# Side-chain swaps in a minibinder against an NtrC family response regulator

The target is a DNA-binding NtrC family response regulator from Rhodobacterales, possibly a single domain of it.

Target sequence: MSNIKSILLVEDDPGVRAMIVDFLSPAAYKVTEVDSVSAALEELETDQSFDAVILDFWLGKEHAVSIVDSIRLHLIGTPVIMISGGNGKMDLEMTKAISDVSGAFVFLQKPFRKADLLDVVASAIG

Starting minibinder: NEEEEELEEAEEIYELSLEFYNYVDYKLNQALDRVKELEEEKEEGEGDEEEIEEEISKLEKLVRKALKILFRLQNKMIKYKKKIQ

The predicted pose of the binder on its target:
């Protein structure tokens, strides 16, 4: 039986991506990292399953809501943890509201503390 | 040049707002359809009435949130369309 929980991390900023992996290290999750919408969609086409997805709302000029529906279709029941610091064109309140309507499990505002990330991921996985 | 940059930004904001408007409208319609299905199940006595009412309550909260977002996105689209012209 597998005791290791698997997380898909979708984040285009390499510094933020590395920080999140570091924050998650005490929990011994298997983290698969992708840096774009297209890379995330390619990963979803594999037979690999995930226990949670951590998804940055803004991936460069693209937004992540298009991926949420694909995730829910391909990984039925898999919680999506949305993270965002905003992008200047849409305020954070609007971004959070759209994330909520998309069906994301939770919205985590950047910057976030290590403990908050760990708590949110543990809660999402159950 | 600065004027050209401001116009390009306004166009980007308009298009993004329109894209999100369409997305939220789609999610709203899905929720409304689901509420209708659940209300029919409740009238027919199918399933657990308490669970059905709880799900309807969650969907109605989502509908109210979606309507507020659509209103804000529509206003944003109107504002930035004027700037483009």
């Amino acid at each position: 039986m597998s005791n290791i929980k698997s997380i898909l991390l979708v984040e285009d900023d390499p510094g933020v991506r590395a920080m999140i992996v570091d924050f998650l290290s005490p929990a011994a999750y298997k983290v698969t990292e992708v840096d774009s919408v297209s890379a995330a969609l390619e990963e979803l086409e594999t037979d690999q399953s995930f226990d949670a997805v951590i998804l940055d709302f803004w991936l460069g000029k693209e937004h992540a809501v298009s991926i949420v529906d694909s995730i829910r279709l391909h990984l039925i029941g898999t919680p999506v943890i949305m993270i965002s610091g905003g992008n200047g064109k849409m305020d954070l309140e609007m971004t959070k509201a759209i994330s909520d309507v998309s069906g994301a499990f939770v919205f985590l505002q950047k910057p976030f503390r290590k403990a908050d990330l760990l708590d949110v991921v543990a809660s999402a996985i159950g | 040049n600065e004027e050209e940059e401001e116009l390009e930004e306004a166009e980007e904001i308009y298009e993004l707002s329109l894209e999100f408007y369409n997305y939220v409208d789609y999610k709203l319609n899905q929720a409304l359809d689901r509420v209708k299905e659940l209300e029919e199940e409740k009238e027919e006595g199918e399933g657990d009435e308490e669970e059905i009412e709880e799900e309807i309550s969650k969907l109605e909260k989502l509908v109210r949130k979606a309507l507020k977002i659509l209103f804000r996105l529509q206003n944003k689209m109107i504002k930035y369309k004027k700037k483009i012209q």

All structures and binding outcomes here are computed, and none is measured.

## Design 1: p.Ile69Phe + p.Arg72Trp

On the binder's second helix, Ile69 rests against target Ala97 and Ile98. Binder Arg72 touches target Met94 and forms a salt bridge with Asp91.

Predicted affinity is far lower than for the starting design, which remains the running best. The variant cannot be placed reliably on the target. The bulky rings may not fit, though either swap could be responsible.

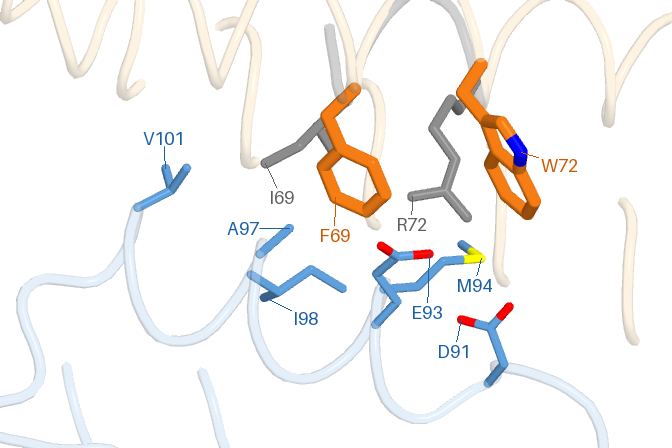
The site of p.Ile69Phe + p.Arg72Trp near target Asp91, Met94, Ala97 and Ile98, with old side chains gray, new ones orange and target residues blue. Throughout, dashed lines are the polar contacts of just the one model drawn; only those that persist from model to model count as bonds in the text.

## Design 2: p.Glu12Ala + p.Tyr23Trp

On the first helix, binder Glu12 pairs with target Lys89. Binder Tyr23 lies against target Val65, Asp69 and Ser102, and hydrogen-bonds to that aspartate.

The swaps lower predicted affinity and are dropped. Trp23 keeps the tyrosine's contacts and adds target Ile98 and Val101, while Ala12 touches Lys89 without a salt bridge. Losing the charge pair may outweigh the wider ring contact.

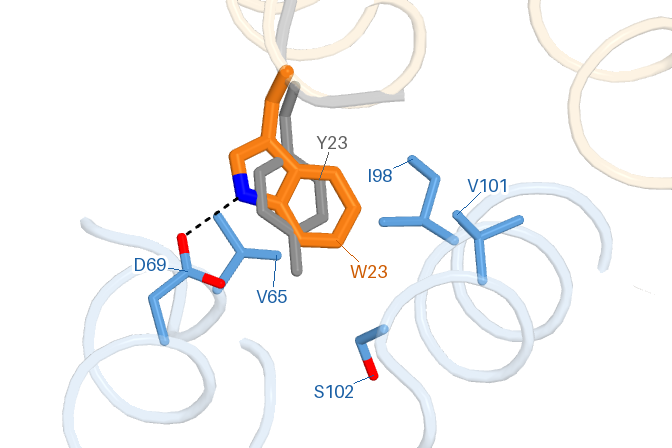
The p.Tyr23Trp swap beside target Val65, Asp69, Ile98, Val101 and Ser102.

## Design 3: p.Glu19Lys + p.Lys27Tyr

Binder Glu19 sits against target His63 and hydrogen-bonds to it. Binder Lys27 forms a salt bridge with target Asp69 and touches Val101 and Ser102.

Predicted affinity is lower, so the starting design stays. Lys19 only grazes His63. Tyr27 hydrogen-bonds to target Asp69 and Arg72 and still meets Val101, but these bonds apparently do not repay the loss of the original polar pairings.

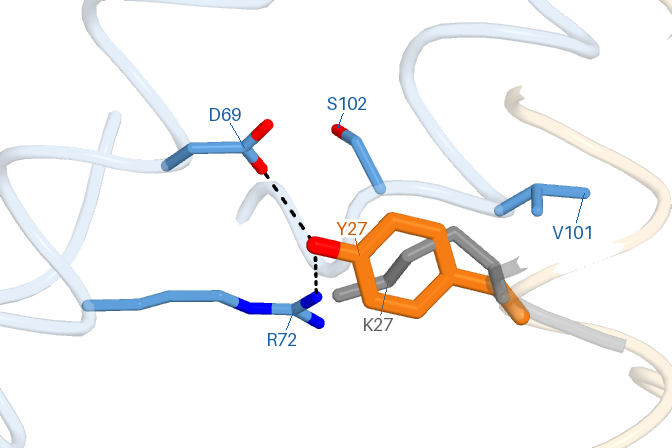
The p.Lys27Tyr swap with target Asp69, Arg72, Val101 and Ser102.

## Design 4: p.Phe20Trp + p.Tyr26Trp

Binder Phe20 nestles among target Phe57, Trp58, His63, Val65, Met90 and Ile98. Binder Tyr26 has no lasting contact with the target.

This design has lower predicted affinity and no dependable modelled position, and is discarded. Tryptophan may be too large for the mostly hydrophobic pocket around Phe20, although that swap is not tested alone.

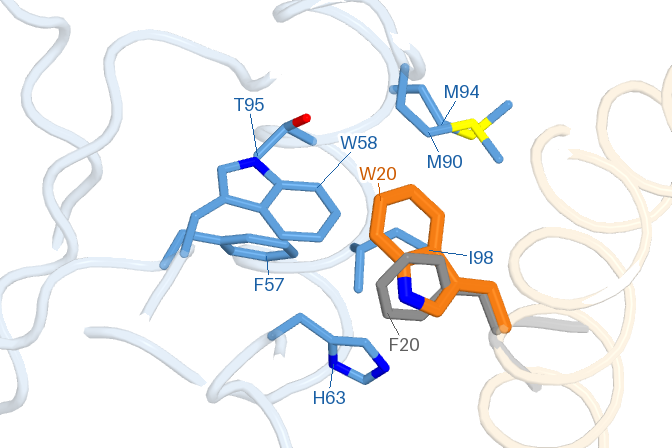
The p.Phe20Trp swap among target Phe57, Trp58, His63, Met90 and Ile98.

## Design 5: p.Leu16Ala + p.Lys65Leu

Binder Leu16 covers target Trp58 and Met90. Binder Lys65 bridges to target Asp100 and touches Val101, but also lies near the like charge of Lys96.

Lower predicted affinity leaves the running best unchanged. Ala16 loses the leucine's partners and just brushes target Lys89, whose salt bridge with binder Glu12 disappears. Leu65 touches Val101 but cannot pair with Asp100. Both the lost hydrophobic cover and the lost charge pairs are plausible costs.

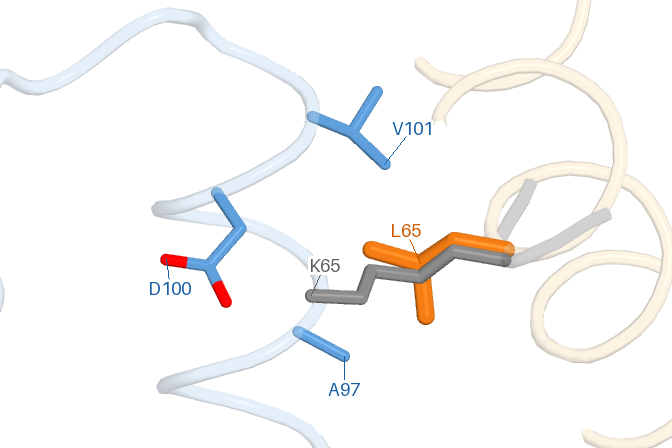
The p.Lys65Leu swap next to target Ala97, Asp100 and Val101.

## Design 6: p.Ile13Asp + p.Ile69Tyr

Binder Ile13 leans on target Lys89, and binder Ile69 on target Ala97 and Ile98.

Predicted affinity is much lower, and neither swap is kept. The modelled complex is too uncertain to read contacts from. As in design 1, an aromatic ring at binder position 69 accompanies a large drop, suggesting limited room there, though Asp13 may contribute.

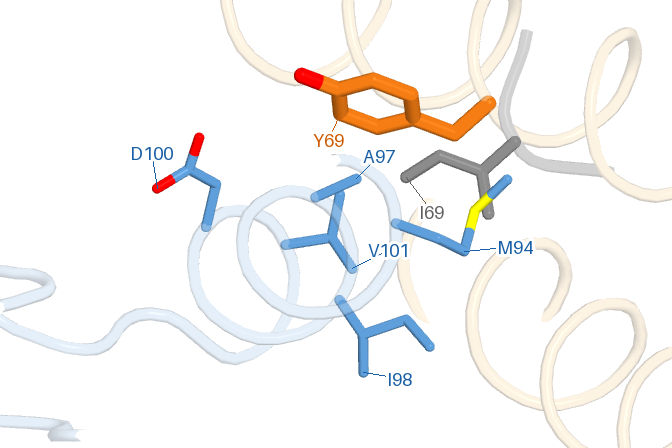
The p.Ile69Tyr swap near target Met94, Ala97, Ile98 and Val101.

## Design 7: p.Leu16Arg + p.Lys65Asp

These swaps replace binder Leu16, which covers target Trp58 and Met90, and binder Lys65, the partner of target Asp100.

The result is far lower predicted affinity, with no trustworthy binding arrangement, so the starting design stands. Arg16 would bring charge onto a hydrophobic patch, and Asp65 would face another aspartate. Either could explain the drop.

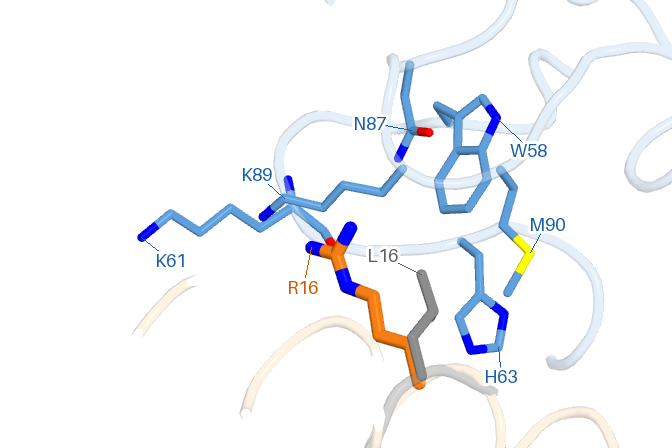
The p.Leu16Arg swap near target Trp58, Lys89 and Met90, with the variant laid onto the earlier design's pose.

## Design 8: p.Lys58Arg + p.Ile69Leu

Binder Lys58, on the second helix, makes no regular contact with the target. Binder Ile69 meets target Ala97 and Ile98.

Predicted affinity is higher, and this design becomes the running best. Leu69 keeps the same partners and Arg58 gains none. Elsewhere, binder Val24 reaches target Val101, binder Lys65 no longer lies near target Lys96 or Val101, and binder Arg72 loses its bridge to target Asp91. Leucine's different branching may seat the helices better, but its effect is not separated from that of Arg58.

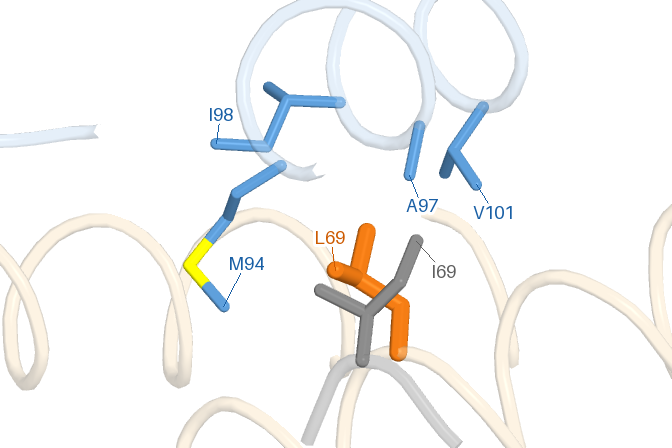
The p.Ile69Leu swap against target Met94, Ala97, Ile98 and Val101.

## Design 9: p.Ala66Leu + p.Leu69Val

Binder Ala66 only skims target Val101, while binder Leu69 spans target Ala97 and Ile98.

With predicted affinity lower, design 8 remains the running best. Val69 keeps Ala97 but loses Ile98. Leu66 presses on Val101, which loses contact with binder Val24 and Lys27. Valine may be too short, and the added bulk at position 66 may push the partners apart.

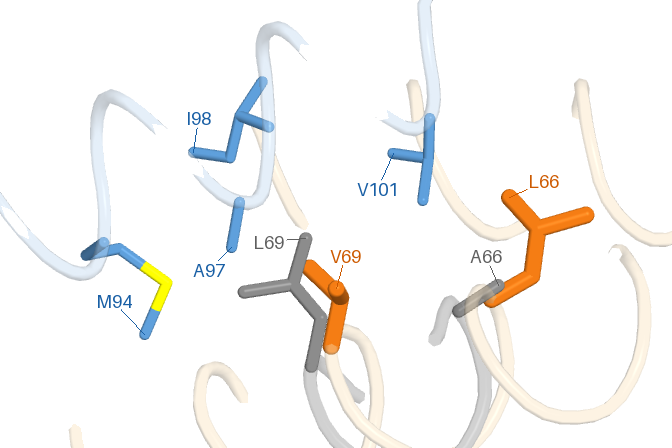
The p.Ala66Leu + p.Leu69Val swaps facing target Ala97, Ile98 and Val101.

## Design 10: p.Tyr26Arg + p.Leu67Lys

Neither binder Tyr26, on the first helix, nor binder Leu67, on the second, consistently touches the target.

The pair gives higher predicted affinity and joins the running best. The new side chains also stay clear of the target, although binder Ala66 now settles against target Val101. The contacts do little to explain the gain. Added positive charge might suit this acidic target.

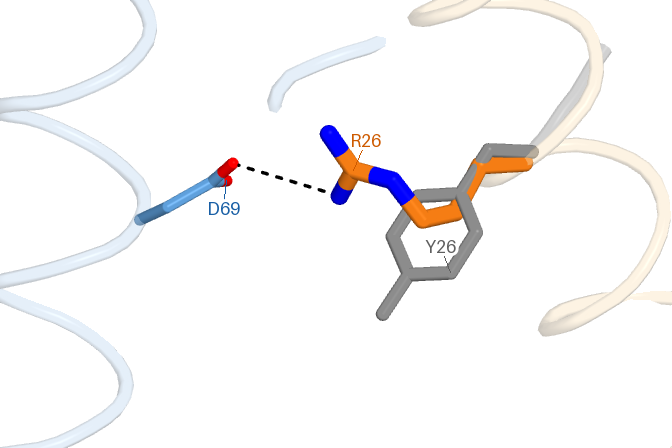
The p.Tyr26Arg swap, shown with target Asp69.

## Design 11: p.Ala66Leu + p.Leu69Met

Binder Ala66 now contacts target Val101, and binder Leu69 still lies on target Ala97 and Ile98.

Predicted affinity is far lower, so design 10 is retained. Leu66 stays on Val101, and Met69 extends its reach to target Met94 and Val101. On the other helix, however, binder Tyr23 and Lys27 both lose their bonds to target Asp69. Extra bulk may tilt the binder. Leu66 is shared with design 9, making it a suspect in both drops.

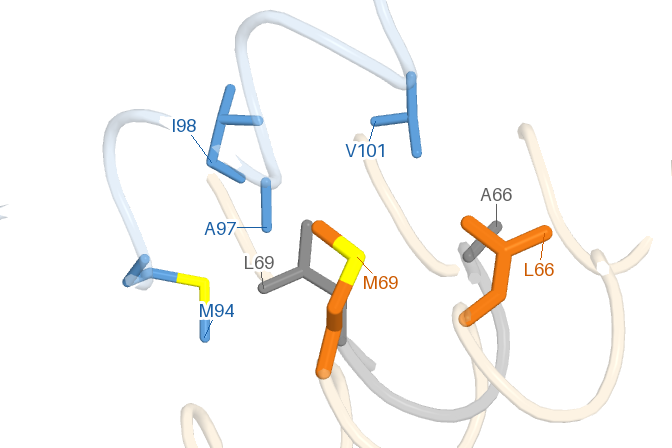
The p.Ala66Leu + p.Leu69Met swaps beside target Met94, Ala97, Ile98 and Val101.

## Design 12: p.Val24Ala + p.Ile78Lys

Binder Val24 touches target Val101. Binder Ile78, late in the second helix, has no persistent target partner.

Here predicted affinity is higher, making this the new running best. Ala24 retains only a faint contact with Val101, which binder Leu62 and Leu69 now reach. Lys78 stays off the target. The smaller alanine may let the second helix approach, or the lysine may help indirectly.

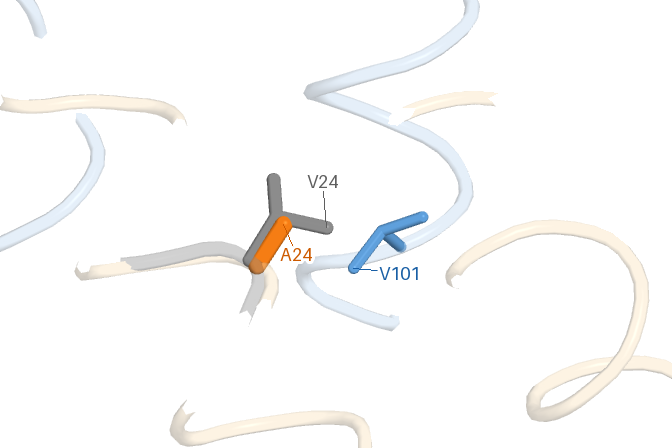
The p.Val24Ala swap next to target Val101.

## Design 13: p.Glu12Arg + p.Leu73Gly

Binder Glu12 lies along target Lys89 and forms a salt bridge with it. Binder Leu73 rests on target Met94.

Much lower predicted affinity rules out the pair. Arg12 leaves Lys89 and grazes target Lys61, Gly73 scarcely meets Met94, and binder Tyr23 loses target Asp69. The charge reversal, the missing hydrophobic side chain and glycine's tendency to loosen helices could all contribute.

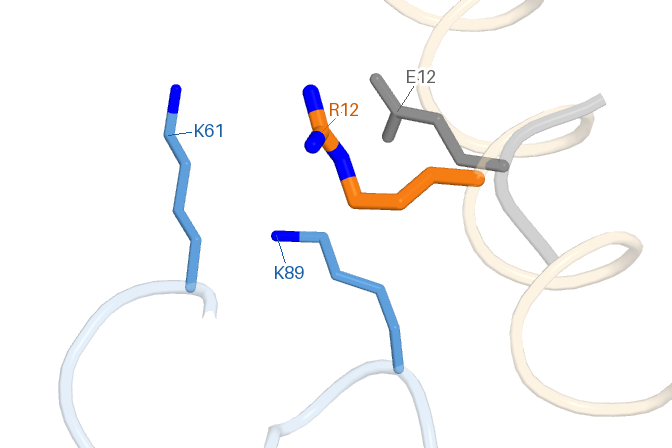
The p.Glu12Arg swap near target Lys61 and Lys89.

## Design 14: p.Ile13Gly + p.Phe20Thr

Binder Ile13 contacts target Lys89, and binder Phe20 occupies the pocket lined by target Phe57, Trp58, His63, Val65, Met90 and Ile98.

Predicted affinity ends up far lower, and design 12 stays. Gly13 all but loses Lys89. Thr20 keeps Met90 and Ile98 but loses Phe57, Trp58 and Val65. It hydrogen-bonds to His63, while binder Glu19 no longer does. An underfilled pocket is a likely cost, perhaps compounded by the glycine.

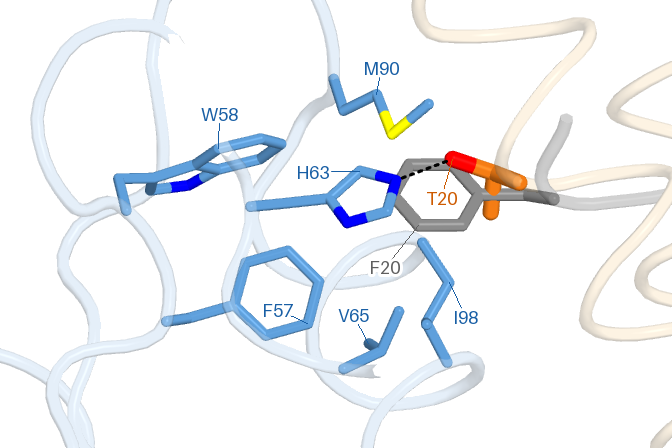
The p.Phe20Thr swap among target Phe57, Trp58, His63, Val65, Met90 and Ile98.

## Design 15: p.Tyr23Leu + p.Lys27His

Binder Tyr23 and Lys27 both hold target Asp69, by a hydrogen bond and a salt bridge respectively. The tyrosine also touches target Val65 and Ser102, and the lysine target Val101.

Predicted affinity is lower, and the swaps are set aside. Leu23 keeps only Val65. His27 touches Val101 and Ser102 and hydrogen-bonds to the Val101 backbone, while binder Arg72 gains a bridge to target Glu93. These gains seem insufficient to offset releasing Asp69.

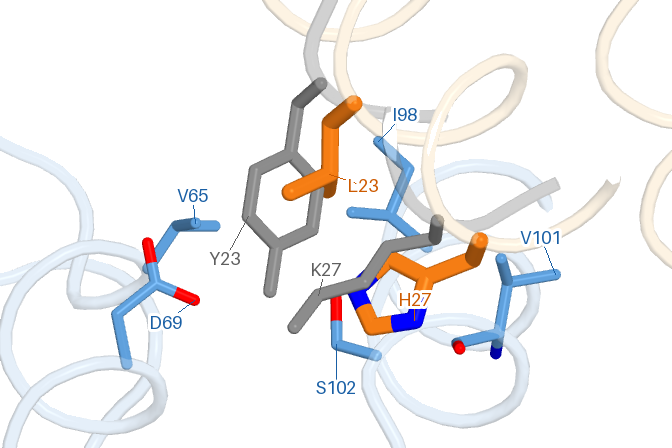
The p.Tyr23Leu + p.Lys27His swaps with target Val65, Asp69, Val101 and Ser102.

## Design 16: p.Ala24Val + p.Arg26Lys

Binder Ala24 lightly brushes target Val101, and binder Arg26 has no stable target contact.

Predicted affinity is essentially unchanged, so design 12 remains the running best. Val24 regains Val101 as binder Leu62 and Leu69 lose it, and Lys26 just grazes target Asp69. These ways of covering Val101 appear comparable, which casts doubt on crediting Ala24 for the gain in design 12.

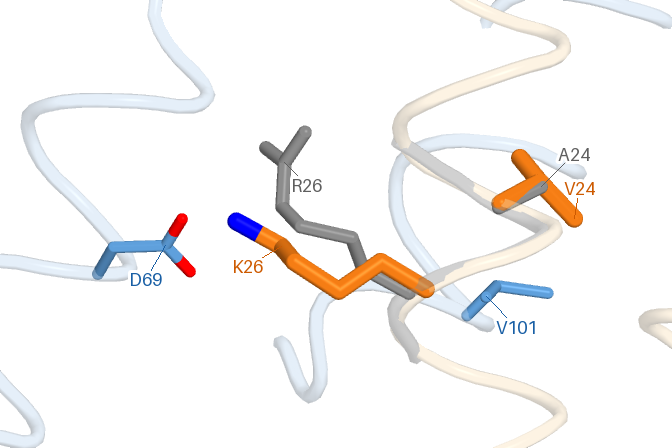
The p.Ala24Val + p.Arg26Lys swaps near target Asp69 and Val101.

## What the target wants from a binder

Design 12 is the best overall, with a confidently modelled interface and far higher predicted affinity than the start. It carries p.Val24Ala + p.Tyr26Arg + p.Lys58Arg + p.Leu67Lys + p.Ile69Leu + p.Ile78Lys.

Final minibinder: NEEEEELEEAEEIYELSLEFYNYADRKLNQALDRVKELEEEKEEGEGDEEEIEEEISRLEKLVRKAKKLLFRLQNKMKKYKKKIQ

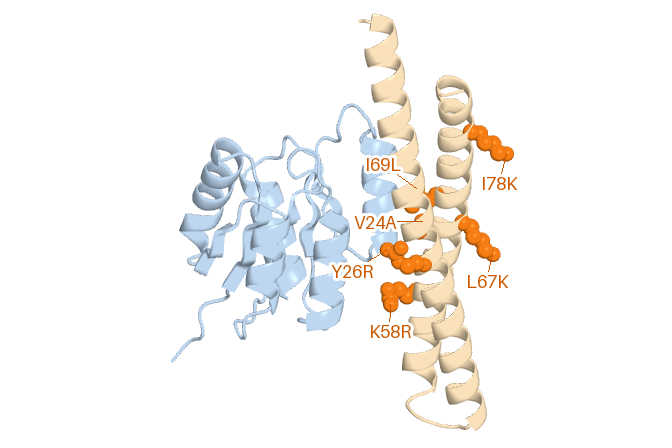
The whole final complex, with the target pale blue, the binder pale orange and side chains that differ from the start as orange spheres.

The predictions favor a hydrophobic center of well-matched sizes. Binder Phe20 fills the pocket around target Phe57, Trp58 and Ile98, and binder Leu16 covers target Trp58 and Met90. On the second helix, binder Leu69 meets target Ala97, Ile98 and Val101, binder Leu73 meets target Met94, and binder Leu62 and the small Ala66 lie against target Val101.

Around this center, they favor complementary polar groups. Binder Glu12 pairs with target Lys89, which binder Ile13 also touches, and binder Glu19 with target His63. Binder Tyr23 and Lys27 hold target Asp69, and binder Lys65 pairs with target Asp100. Away from direct contact, designs with basic residues at binder positions 26, 58, 67 and 78 fare well, for reasons that remain unclear.

Because the swaps come in pairs, individual effects are inferred. With that caution, the predictions favor avoiding aromatic rings at binder position 69, added bulk at 66, a much larger or smaller residue at 20, glycine in the contacting helices, and charge reversals at 12, 19 or 65. They also disfavor new contacts won at the expense of the bonds to target Asp69.